# Editing a minibinder against a DUF2069 domain-containing protein

Target, a DUF2069 domain-containing protein from Aeromonadaceae: MTTALARKLALTGYLGLIAWVALWHGVLSPHPELGAGFMLTMWLPWLFIPMPGMLRGNPYTHAWAVFLIMPYFLHSLTLLWVDEGERWLALVELLLATTMFIGNSYYAKLRGRELGLSIRKKKKD

Starting binder: LFLKKIIKLLKKRAKFYKKIKKFAKKLKKGKKPEEREKERKKLIKMYFSYWLEEWYQGYKLFFLLFF

In silico complex, binder last:
Amino acid sequence: MTTALARKLALTGYLGLIAWVALWHGVLSPHPELGAGFMLTMWLPWLFIPMPGMLRGNPYTHAWAVFLIMPYFLHSLTLLWVDEGERWLALVELLLATTMFIGNSYYAKLRGRELGLSIRKKKKD
Amino acid sequence: LFLKKIIKLLKKRAKFYKKIKKFAKKLKKGKKPEEREKERKKLIKMYFSYWLEEWYQGYKLFFLLFF
């Protein structure tokens, strides 16, 4: 796994997740009683928090953004378990979150080692 | 054992989500407008509780891994 591939996976999963959450709750399956606005407010805005760092390739942003997607992992798994008509929507969310998790984890590790070795060397010296 | 704990957590979360879904379906059964608004406020509270718990449980799992 190269650093470039890890970044591609991370950004694909991240941007895909943002788009999928917006599409799922806004158009494909808006909640009839709670409303599309409520669901989008609960799940969409939080994804934009790491966007500047993710786009710039900051390995620290990639690392902590993994914590941000944990509720999305749990939510998607919960919906898959429930056996509702939204199961396919949840599967896509899970796949996108997994792609981001893998990409973020590897990118933060690989890129952080490149930068961390330089920082660690300076401190020891 | 670790995997079994995660599966038990998912089952509890699924039960809560199903309860929310059942409640929302009852709202559609042609209740009076005033009654539906009170029930919708209850649904909002239930989903908010579910949403908070999803964030808490996700964060708690990662917090425990660091300690």

Every structure and outcome here was predicted by computation, and none was measured in an experiment.

## Step 1: R13L/K38R

R13L/K38R was predicted to improve binding and became the running best. In the binder's first helix, R13 had rested against target T78, whereas L13 met target L74, plausibly a good nonpolar match. Binder position 38, in the second helix, had no lasting contact either way. Neither edit was tested alone.

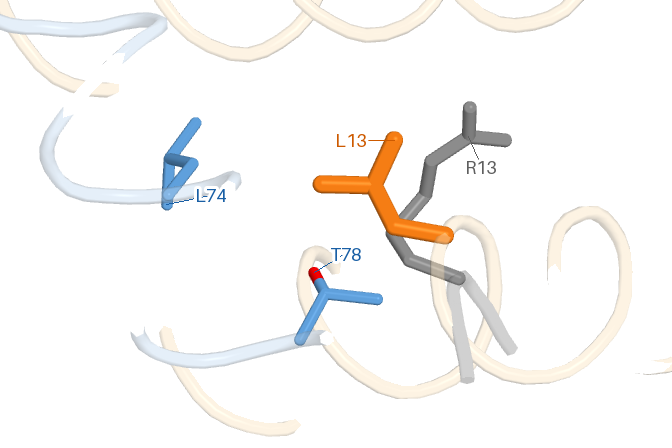
R13L near target L74 and T78, with the old side chain gray, the new one orange and target residues blue. Dashes in these pictures mark polar contacts in a single prediction; only those that persist from model to model count as bonds in the text.

## Step 2: A24S

A24S left predicted binding essentially unchanged and was not kept. This first-helix alanine had only grazed target E33. Serine brushed target H31 too, but its hydroxyl found no hydrogen bond.

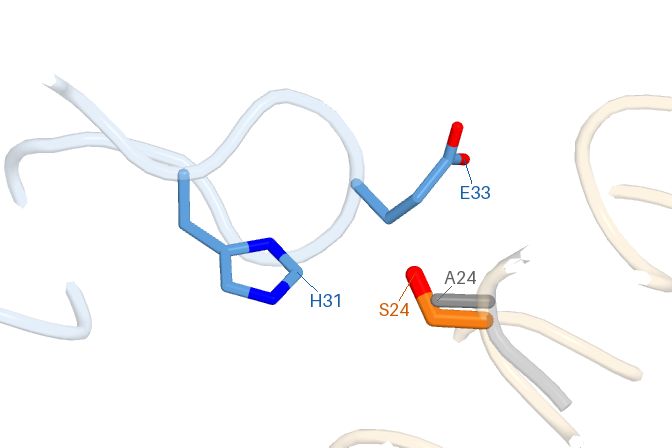
A24S beside target H31 and E33.

## Step 3: L27V/I44K/E54I

L27V/I44K/E54I was predicted to be tolerated, without gain, and was set aside. Binder V27 still met target E33, and K44 still lay against target L34 and F38, presumably through its hydrocarbon stem. In the second helix, I54 gave up the glutamate's hydrogen bond to the target H75 backbone and traded target L74 for P71.

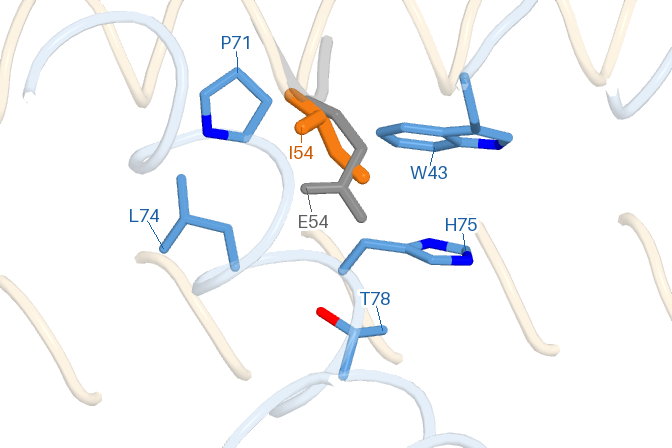
E54I among target W43, P71, L74, H75 and T78.

## Step 4: F62L/L65A

With F62L/L65A, the design was expected to be a weaker binder and was dropped. Near the end of the binder's second helix, L62 retained target F67 and M70 but lost V66, while A65 no longer reached target M70 or F101. The smaller side chains probably covered this hydrophobic patch less well.

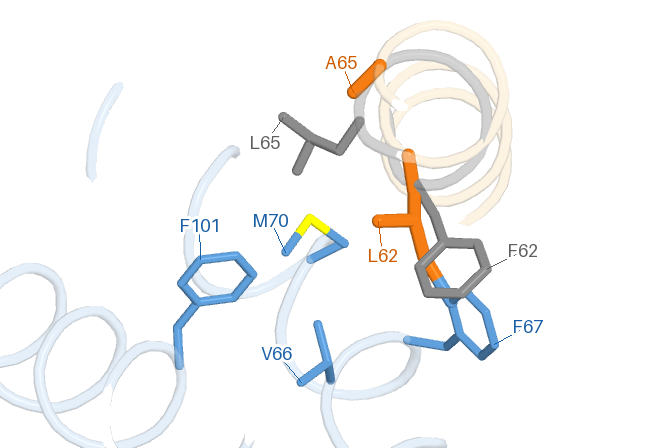
F62L and L65A facing target V66, F67, M70 and F101.

## Step 5: R40L/W55L/G58L

R40L/W55L/G58L, all in the second helix, was predicted to impair binding and was discarded. Binder W55 had spanned target W46, L68, P71 and Y72; leucine kept only P71. Binder L40 could not replace the arginine's hydrogen bonds to the target backbone at E33 and L34. These losses may have outweighed the closer fit of binder L58 against target M70, P71 and L74.

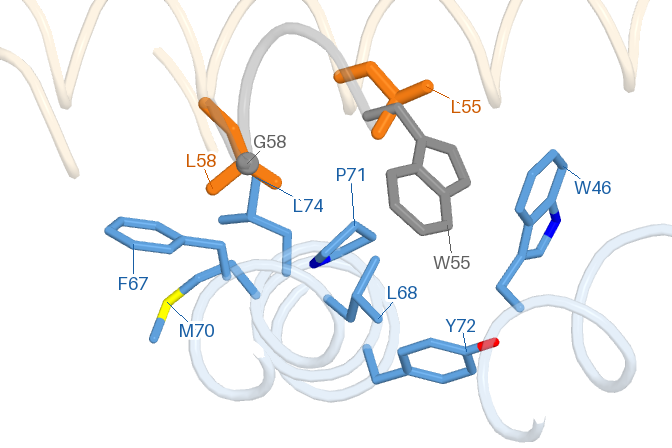
W55L and G58L with target W46, F67, L68, M70, P71, Y72 and L74.

## Step 6: K21H/R36Y/G58Q/L65F

The running best stayed in place, as K21H/R36Y/G58Q/L65F was predicted to be damaging. Binder K21 and R36, one on each helix, had formed salt bridges with target D83 and E33, and both disappeared. Binder F65 lost the leucine's contacts with target M70 and F101. A new hydrogen bond from binder Q58 to the target F67 backbone apparently did not compensate.

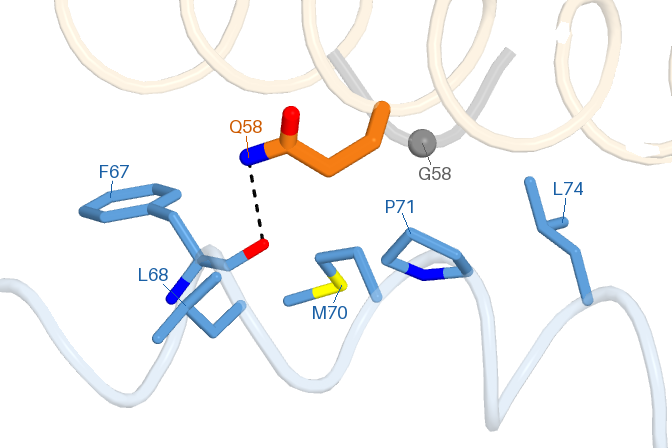
G58Q near target F67, L68, M70, P71 and L74.

## Step 7: L13I

L13I made no real difference to predicted binding, so leucine stayed. Isoleucine preserved the contact with target L74 and added T78, suggesting that either isomer suited this site.

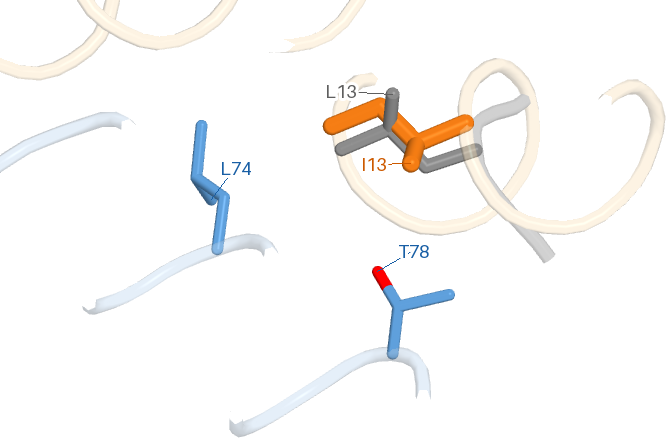
L13I against target L74 and T78.

## Step 8: F63Q

F63Q was predicted to be advantageous and was carried forward. Neither side chain at this second-helix position engaged the target consistently, so the contacts did not explain the gain. A polar residue may simply have suited a position outside the interface.

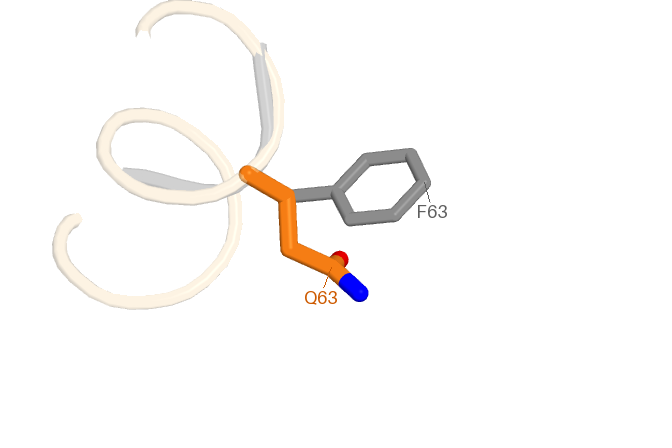
F63Q, with no target residue close enough to be drawn.

## Step 9: K28A/I44M/W51H

Predicted binding held about level with K28A/I44M/W51H, which was not adopted. Binder A28 lost the lysine's contact with target P32, while M44 maintained those with target L34 and F38. Midway along the second helix, H51 preserved the tryptophan's hydrogen bond to the target M42 backbone and its contacts with M42 and W43. It also hydrogen-bonded to target W46, which the tryptophan had only leaned against.

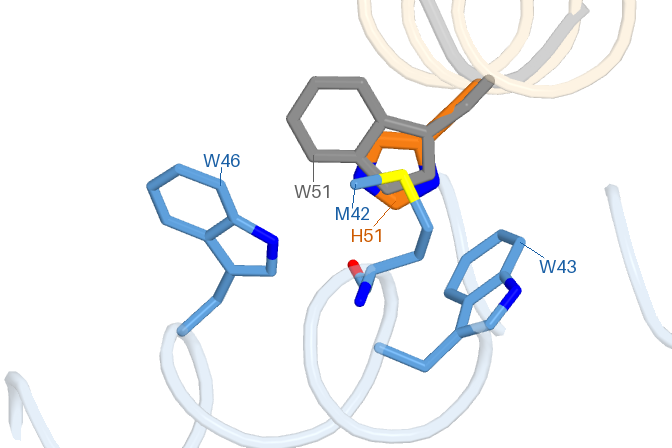
W51H beside target M42, W43 and W46.

## Step 10: L13P/R40S/F48Y/Q57Y

L13P/R40S/F48Y/Q57Y was expected to give a weaker binder and was not retained. Binder P13 lost target L74, and proline tends to disrupt a helix. Binder S40 lost the arginine's hydrogen bonds to the target E33 and L34 backbone. The second-helix tyrosines changed little: Y48 still met target M42, and Y57 only skimmed target L74.

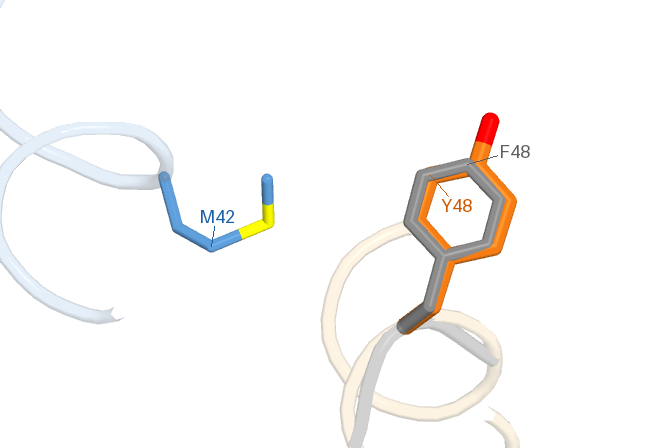
F48Y next to target M42.

## Step 11: Y17N/L43R

Y17N/L43R was predicted to impair binding and was abandoned. From the first helix, Y17 had covered target T78, L79, V82 and D83, hydrogen-bonding to D83; asparagine reached only V82. Binder R43 gained a salt bridge to target E33 but lost the leucine's contact with L34. Binder R36 lost its own bridge to E33, so the pairing seemed merely to change hands.

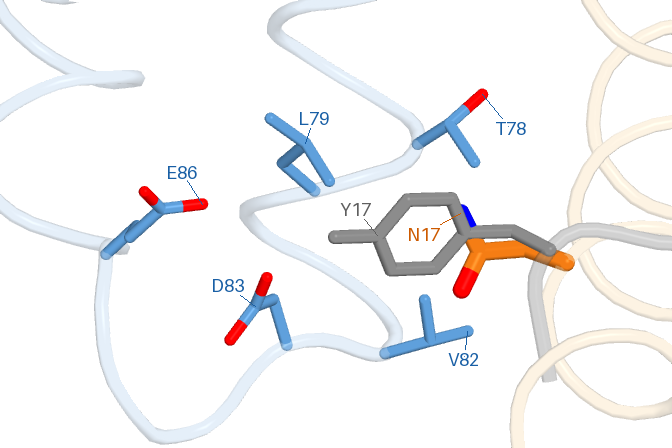
Y17N with target T78, L79, V82, D83 and E86.

## Step 12: I6L/L27V/W51H

I6L/L27V/W51H was expected to make a stronger binder and became the running best. Early in the first helix, L6 came into light contact with target L74, and further along V27 stayed against target E33. Binder H51 again hydrogen-bonded to target W46 and the M42 backbone, while binder Y50 gained a hydrogen bond to target H75. L27V and W51H had each appeared in a neutral step, so no single edit could be credited.

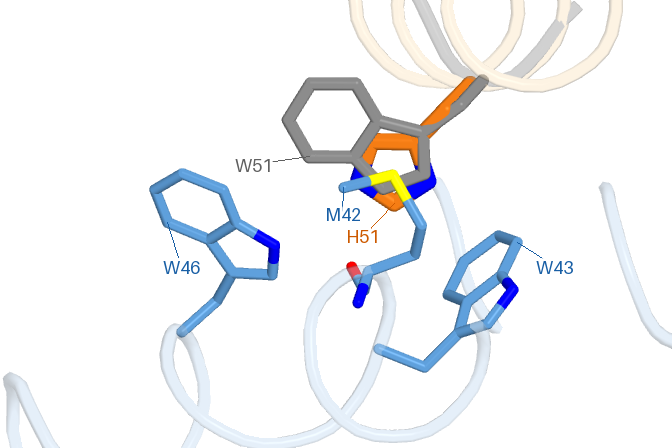
W51H among target M42, W43 and W46.

## Step 13: L10Y/A14D/Y17W/H51I

L10Y/A14D/Y17W/H51I was predicted to be severely damaging and was discarded. The binder could not be placed reliably, leaving the new contacts unknown. Previously, binder L10 had met target L74, L77 and W81, with A14 and Y17 near target T78 and V82. Added bulk and charge on this largely nonpolar face may have spoiled the fit, and isoleucine could not supply binder H51's hydrogen bonds.

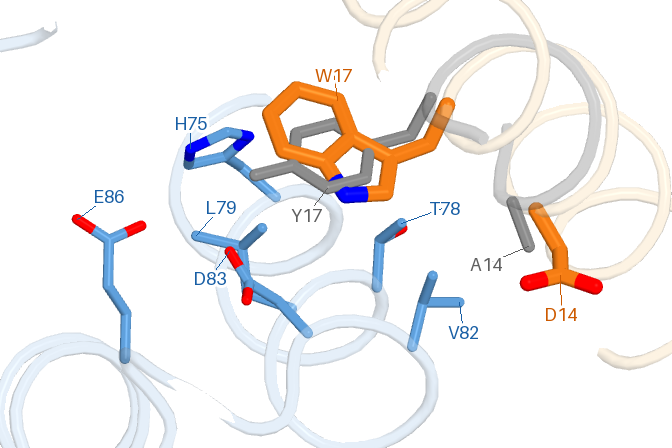
Y17W and A14D with target H75, T78, L79, V82, D83 and E86.

## Step 14: K11M/L13V/F66V/F67K

For K11M/L13V/F66V/F67K, the prediction was weaker binding, and the edits were dropped. Binder M11 kept the contact with target W81, while V13 shifted from target L74 to T78. At the binder's C-terminus, V66 lost the phenylalanine's contacts with target V66 and F101, and K67 lost the contact with target D125. Reduced hydrophobic coverage was a plausible cause.

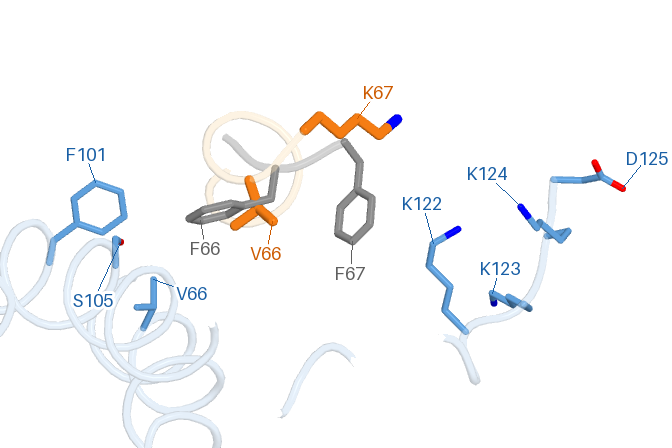
F66V and F67K with target V66, F101, S105 and K122–D125.

## Step 15: F62V

F62V was predicted to impair binding, so phenylalanine remained. Valine still touched target F67 and M70, but binder F66 lost target V66, and binder E54 lost target L74 and its hydrogen bond to the H75 backbone. Consistent with step 4, the large ring may have helped seat the surrounding helix.

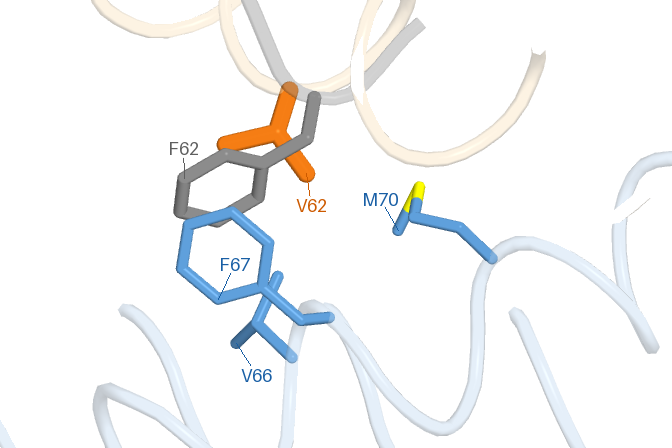
F62V facing target V66, F67 and M70.

## Step 16: F23Q/I44M/F48Q/E54D

F23Q/I44M/F48Q/E54D was predicted to improve binding and was kept. Like F63Q, the first-helix edit F23Q replaced a phenylalanine that had no lasting target contact. Binder M44 held target L34 and F38, and Q48 reached target F38 as well as M42. The shorter D54 met only target P71, surrendering contacts with W43 and L74 and hydrogen bonds to H75. Binder H51 reverted to simple packing against target W46. The contacts offered no clear explanation for the gain.

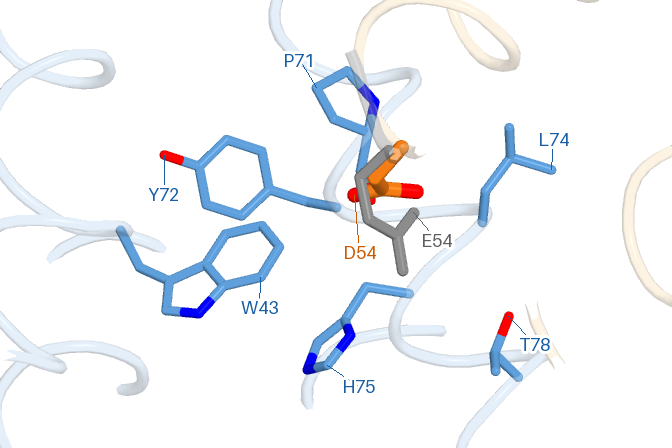
E54D among target W43, P71, Y72, L74, H75 and T78.

## The final design

The best design combined steps 1, 8, 12 and 16. It was expected to be a much stronger binder than the start, and its interface was predicted with confidence.

Final binder: LFLKKLIKLLKKLAKFYKKIKKQAKKVKKGKKPEERERERKKLMKMYQSYHLEDWYQGYKLFQLLFF

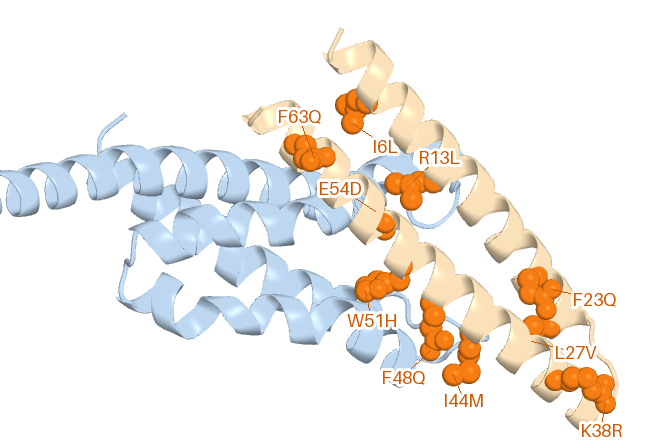
The final complex, with the target pale blue, the binder pale orange and side chains that differ from the start shown as orange spheres.

## What this target wants

The predictions favored broad hydrophobic coverage from both binder helices. On the first, this meant L10 against target L77 and W81, leucine or isoleucine at 13 against target L74, and Y17 across target T78, L79 and V82. Binder K21 supplied a positive charge for the acidic target loop at D83 and E84.

On the second helix, the favored designs paired target L34 and F38 with binder L43, M44 and Y47, and kept R40 beside target E33. Position 51 accepted tryptophan or histidine, both able to hydrogen-bond to the target M42 backbone. Large nonpolar residues at binder W55, F62, L65 and F66 covered target W46, V66, F67, M70, P71 and F101. Binder positions 44 and 54 were more permissive, and glutamine suited the noncontacting positions 23 and 63.

The predictions argued against shrinking binder F62. With less certainty, because the edits came in groups, they also disfavored shrinking Y17, W55, L65 or F66, replacing R40, putting proline at 13, and crowding positions 10, 14 and 17 with bulk or charge.